An arginine on one helix of the target, a BRO-N domain-containing protein from Faecalibacterium prausnitzii, meets both helices of a 66-residue minibinder. Acidic side chains pair with its charge, while hydrophobic ones lie against it.

Target sequence: MNDLTIFENPDFGRMRSLKIQGEPWFVGKDVAAALGYIKPTDALRKHVDDEDKTISKIGTPYGEQSTIIINESGLYSLMLKSKLTGAKKFKRWITSEVLPSIRKAGAYAMPKATPADDATFERLWVELERKQKFNGYVGQFCNFFGWSRRYYLSGMYNLMKRAGCNVDALTLRMQAATHDYAMSTEQAVIMDEQAFELFCKIAEYGIQRNHIPKTMEEAFL

Starting binder: MSKKERIKKESKAAYKRFFDRLDELEKEHAEEAKRKGMSPEEAQAEFIKILFRELAKFFDELARLV

This arginine is Arg162, and the site also takes in the target's Trp147, Tyr151, Tyr205 and Arg209. All structures here are computed, and each effect on binding is a model's assessment of the predicted interface, not a measurement. Every step modifies the best design so far, called the baseline. Changed residues always belong to the binder, and their partners to the target.

## Step 1: K12W, A56L, F58L, D60W

Lys12, on helix 1, lies against Trp147 and Tyr151. On helix 2, Ala56 touches Tyr205 and Arg209, Phe58 grazes Trp147, and Asp60 forms a salt bridge with Arg209. The predicted effect is strongly negative, and no reliable binding arrangement emerges. Added bulk may crowd the interface, though no single change can be blamed.

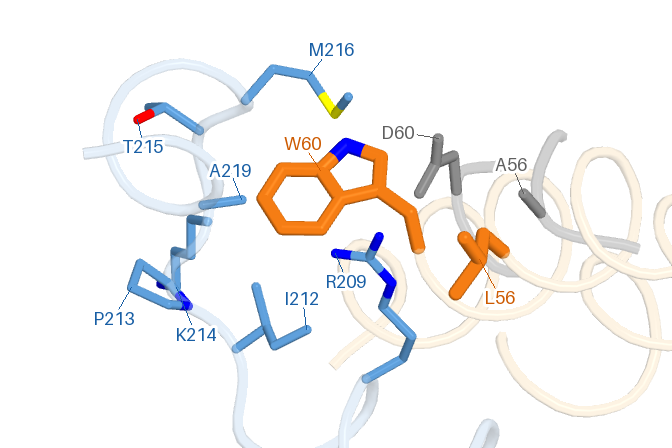
D60W and A56L near the target's Arg209, with old side chains gray, new ones orange and target residues blue. In every panel, a dashed line is a polar contact in that particular model; the description keeps to bonds found in a majority of the models.

## Step 2: S11W, Y15W, F19Q, A63T

Ser11 hydrogen-bonds to Trp147, Tyr15 covers Trp147, Tyr151 and Gly155, Phe19 rests on Gly155, Asn158 and Leu159, and Ala63 meets Asn210. Together the changes are predicted to destabilize the complex greatly, leaving the binder's position uncertain. Crowding at 11 or lost hydrophobic packing at 19 could contribute.

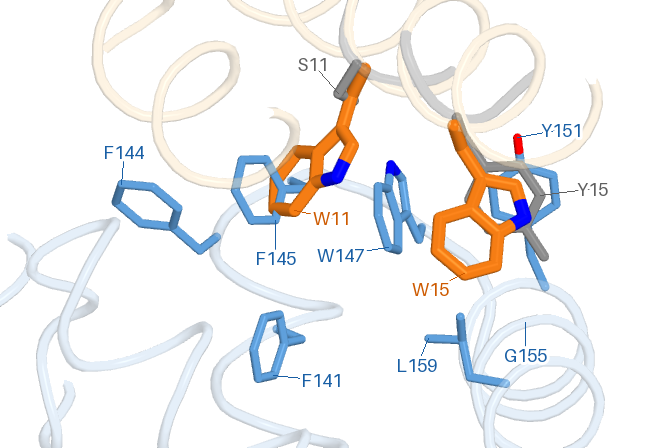
Y15W and S11W, overlaid on the baseline pose, near Phe145, Trp147 and Tyr151.

## Step 3: I7E, K12A, E26D, A63E

Ile7 brushes Phe145, Lys12 contacts Trp147 and Tyr151, Glu26 pairs with Arg162, and Ala63 sits against Asn210. The predicted effect is sharply negative. With no dependable structure, the cause stays open, but new charges at formerly nonpolar positions and shortened side chains are both candidates.

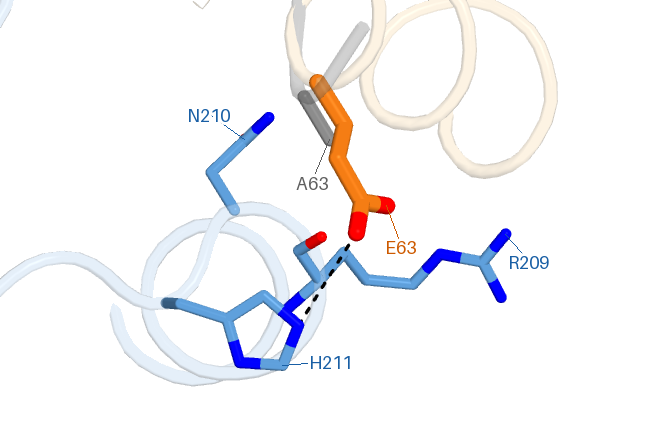
A63E beside Arg209, Asn210 and His211.

## Step 4: E26Y

Glu26, on helix 1, makes a salt bridge with Arg162. Tyrosine here is predicted to destabilize the complex severely, and the binder cannot be placed with confidence. A neutral ring cannot replace an ion pair, so the charge probably matters, although bulk may also interfere.

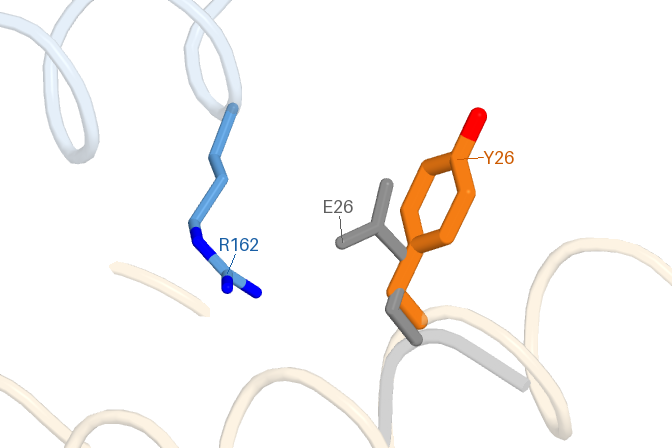
E26Y beside Arg162.

## Step 5: F18W

Phe18, on helix 1, leans on Leu159. The predicted effect of tryptophan is negative. Its contacts are uncertain, but the larger ring system may not fit where a phenyl ring does.

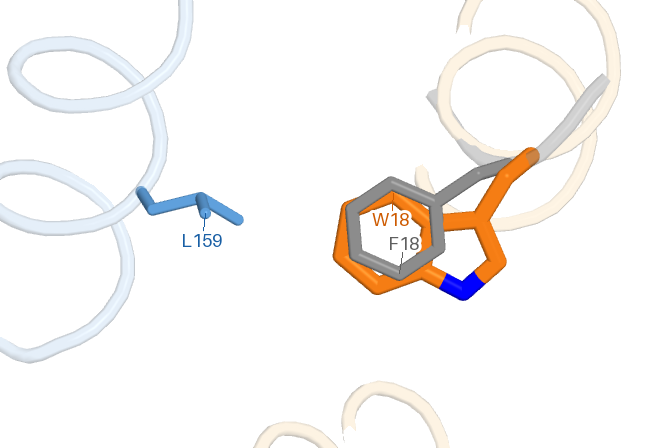
F18W next to Leu159.

## Step 6: F59R

Phe59, on helix 2, lies among Phe141, Tyr205, Gly206 and Arg209. Arginine is predicted to stabilize the complex greatly, and F59R enters the baseline.

Arg59 touches Tyr205, Arg209 and Asn210, and its backbone hydrogen-bonds to Asn210. Elsewhere the binder's Lys3, Lys4 and Ser11 gain contacts with Phe220, Met216 and Phe145, respectively. Yet Arg59 sits near the like charge of Arg209, and Asp60 loses its salt bridge. Local chemistry explains the gain poorly, and a broader shift of the binder may contribute.

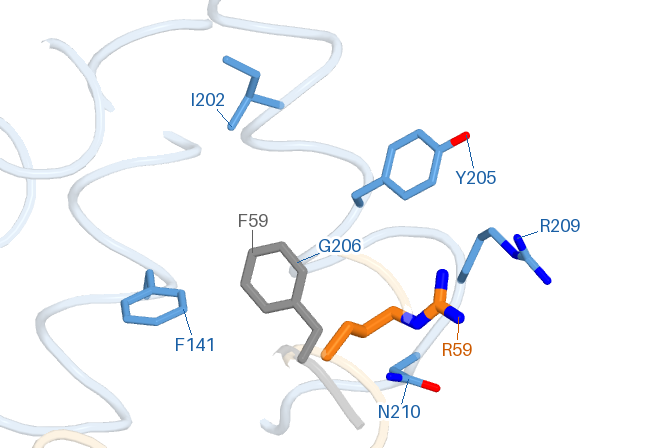
F59R among Phe141, Tyr205, Arg209 and Asn210.

## Step 7: K3L, K4R, I7L, L22Y

Along helix 1, Lys3 touches Phe220, Lys4 meets Met216, Ile7 contacts Phe144 and Phe145, and Leu22 flanks Arg162. The set has a strongly negative predicted effect and yields no trustworthy pose. Tyrosine might crowd Arg162, but the other changes could matter as much.

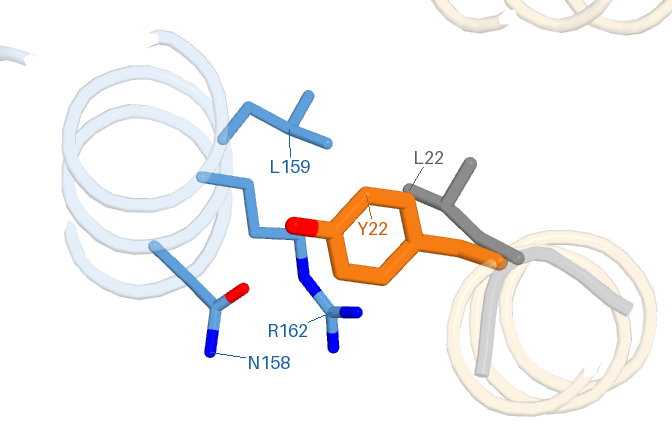
L22Y, overlaid on the baseline pose, near Asn158, Leu159 and Arg162.

## Step 8: I48E

Ile48, on helix 2, rests against Ala163. With glutamate, predicted stability is essentially unchanged, and the baseline stays. Glu48 still touches Ala163, suggesting that this contact does not require a hydrophobic residue.

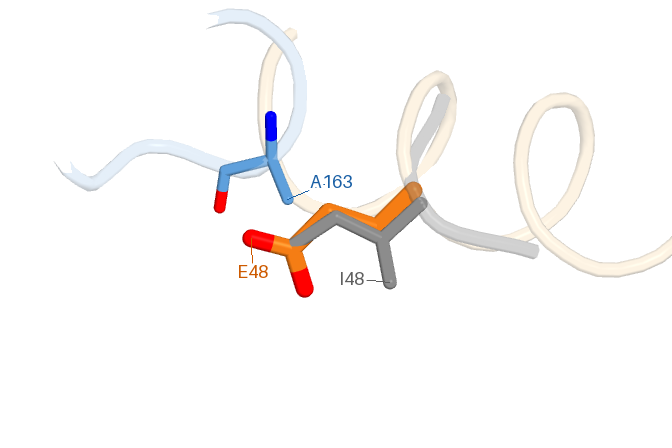
I48E beside Ala163.

## Step 9: D23E

Asp23, on helix 1, forms a salt bridge with Arg162. Lengthening it is predicted to destabilize the complex. Glu23 only grazes the arginine, and the binder's Phe47 loses contact with it, although hydrogen bonds appear elsewhere. The charge is conserved, so the extra methylene probably misplaces the carboxylate.

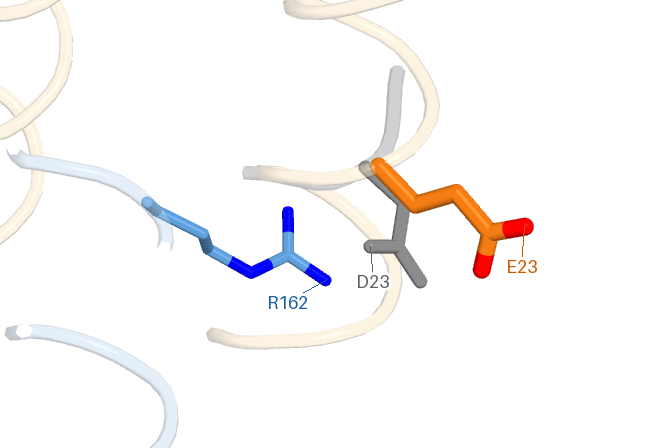
D23E next to Arg162.

## Step 10: Y15Q, I48N, A56G, R59F

Tyr15 covers Trp147, Tyr151 and Gly155, Ile48 meets Ala163, Ala56 touches Tyr205, and Arg59 contacts Tyr205, Arg209 and Asn210. The predicted effect is positive, and all four changes carry forward, undoing F59R.

Gln15 hydrogen-bonds to Tyr151, Asn48 to the backbone of Ala163, and the Gly56 backbone to Arg209. Phe59 regains Phe141 and Gly206 while keeping the backbone bond to Asn210. New polar contacts and relief of charge repulsion may both help, but their shares cannot be separated.

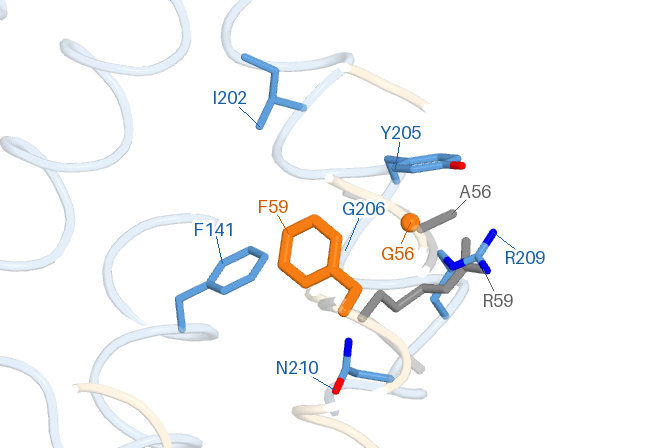
R59F and A56G near Phe141, Tyr205, Gly206 and Arg209.

## Step 11: K9E, Q15W, F52E, G56A

Lys9 has no consistent partner, Gln15 bonds to Tyr151, Phe52 lies across Lys201, Ile202 and Tyr205, and Gly56 bonds to Arg209. The predicted effect is about neutral, so the baseline stands. Trp15 spreads over Trp147, Tyr151 and Gly155, and Ala56 reaches Tyr205, while Glu52 merely brushes Lys201. Gains and losses may cancel.

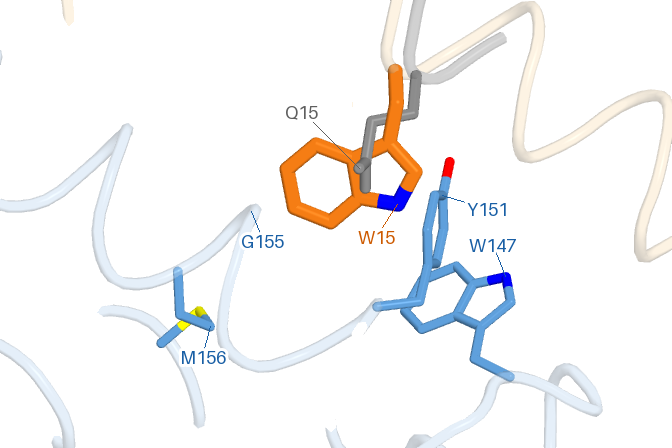
Q15W near Trp147, Tyr151 and Gly155.

## Step 12: L62N

Leu62, late in helix 2, touches Phe145 and Trp147. Asparagine leaves predicted stability much the same and is not adopted. It keeps both partners, perhaps because its similar shape matters more here than its polarity.

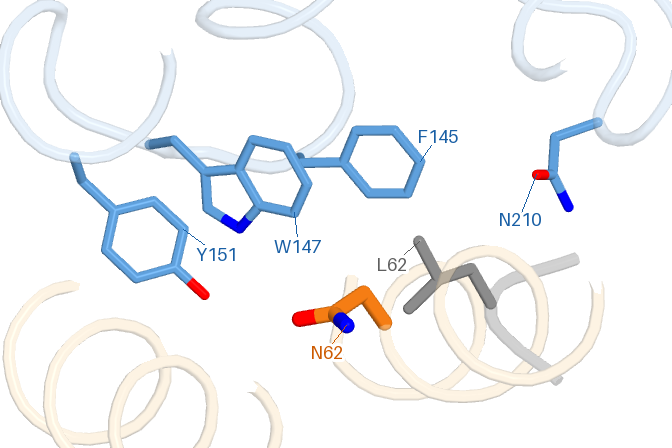
L62N beside Phe145 and Trp147.

## Step 13: K12R, E26D, L51M, F52D

Lys12 contacts Trp147 and Tyr151, Glu26 pairs with Arg162, Leu51 meets Arg162 and Ala163, and Phe52 covers Lys201, Ile202 and Tyr205. This combination is predicted to destabilize the complex greatly.

Met51 keeps its partners and Arg12 retains only Tyr151, while neither aspartate holds a steady contact. Since an acid at 52 is tolerated within step 11, and step 4 shows position 26 to be sensitive, the lost salt bridge is a plausible but unproven cause.

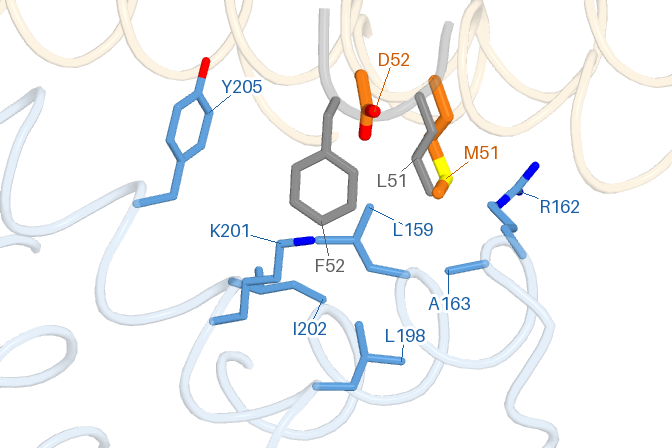
L51M and F52D near Arg162, Ala163, Lys201, Ile202 and Tyr205.

## Step 14: F19A

Phe19, on helix 1, spans Gly155, Asn158, Leu159 and Arg162. Trimming it to alanine has a negative predicted effect. Ala19 scarcely reaches Arg162, and the binder's Leu55 loses Leu159. A methyl group probably cannot cover the surface that the target's glycine leaves open.

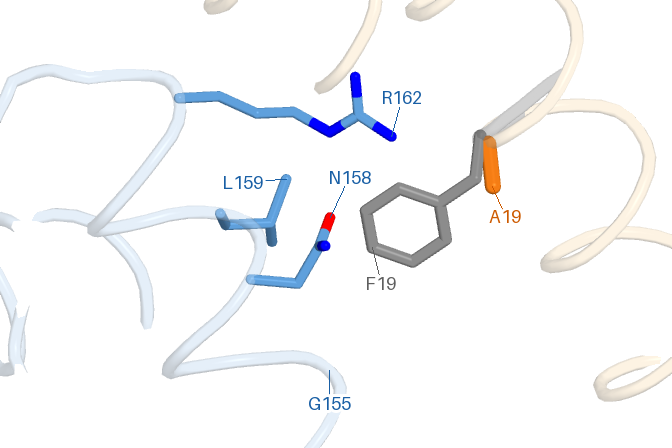
F19A opposite Gly155, Asn158, Leu159 and Arg162.

## Step 15: K12H, F19Y, L22H, F47W

Lys12 lies against Trp147 and Tyr151, while Phe19, Leu22 and Phe47 all border Arg162. The predicted effect is strongly negative, with no credible placement of the binder. Larger or more polar rings may disrupt the packing around the arginine.

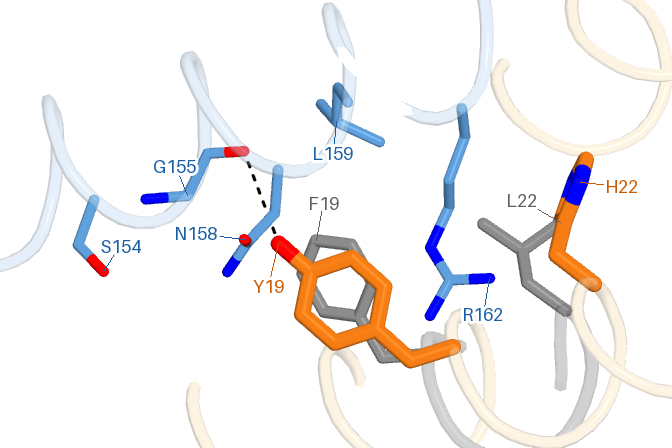
F19Y and L22H near Gly155, Asn158, Leu159 and Arg162.

## Step 16: F52W

Phe52, on helix 2, rests on Lys201, Ile202 and Tyr205. Tryptophan is predicted to stabilize the complex and joins the baseline. It keeps the same neighbors, though the backbone hydrogen bond to Tyr205 disappears. The broader ring may cover this patch more fully, but the contacts alone do not explain the gain.

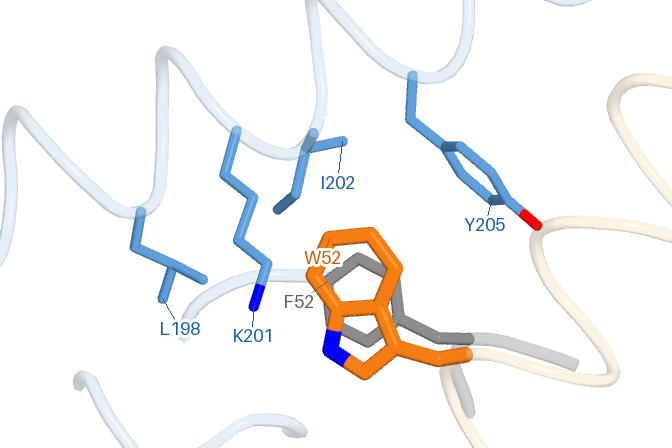
F52W against Leu198, Lys201, Ile202 and Tyr205.

## The resulting design

The best design carries Y15Q, I48N, F52W and A56G, which together are predicted to stabilize the complex greatly relative to the start, with a confidently modelled interface.

Final binder: MSKKERIKKESKAAQKRFFDRLDELEKEHAEEAKRKGMSPEEAQAEFNKILWRELGKFFDELARLV

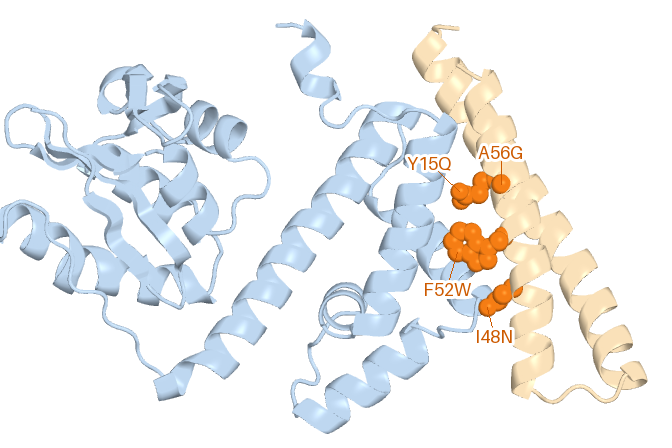
The final complex, with the target pale blue, the binder pale orange and side chains that differ from the start as orange spheres.

The predictions favor a binder that surrounds the target's Arg162 with acids of suitable reach, Asp23 and Glu26, backed by hydrophobic Phe19, Leu22, Phe47 and Leu51. They prefer phenylalanine at 18, against Leu159, and tryptophan at 52, over Lys201, Ile202 and Tyr205. Hydrogen-bonding Gln15 and Asn48, with Gly56 and Phe59, are favored as a group, while arginine at 59 is favored in the starting background. Positions 48 and 62 tolerate polar side chains.

The predictions argue against lengthening Asp23, replacing Glu26 with an aromatic residue, enlarging Phe18 or stripping the ring from Phe19. Around Arg162, even a change that conserves charge can weaken predicted binding.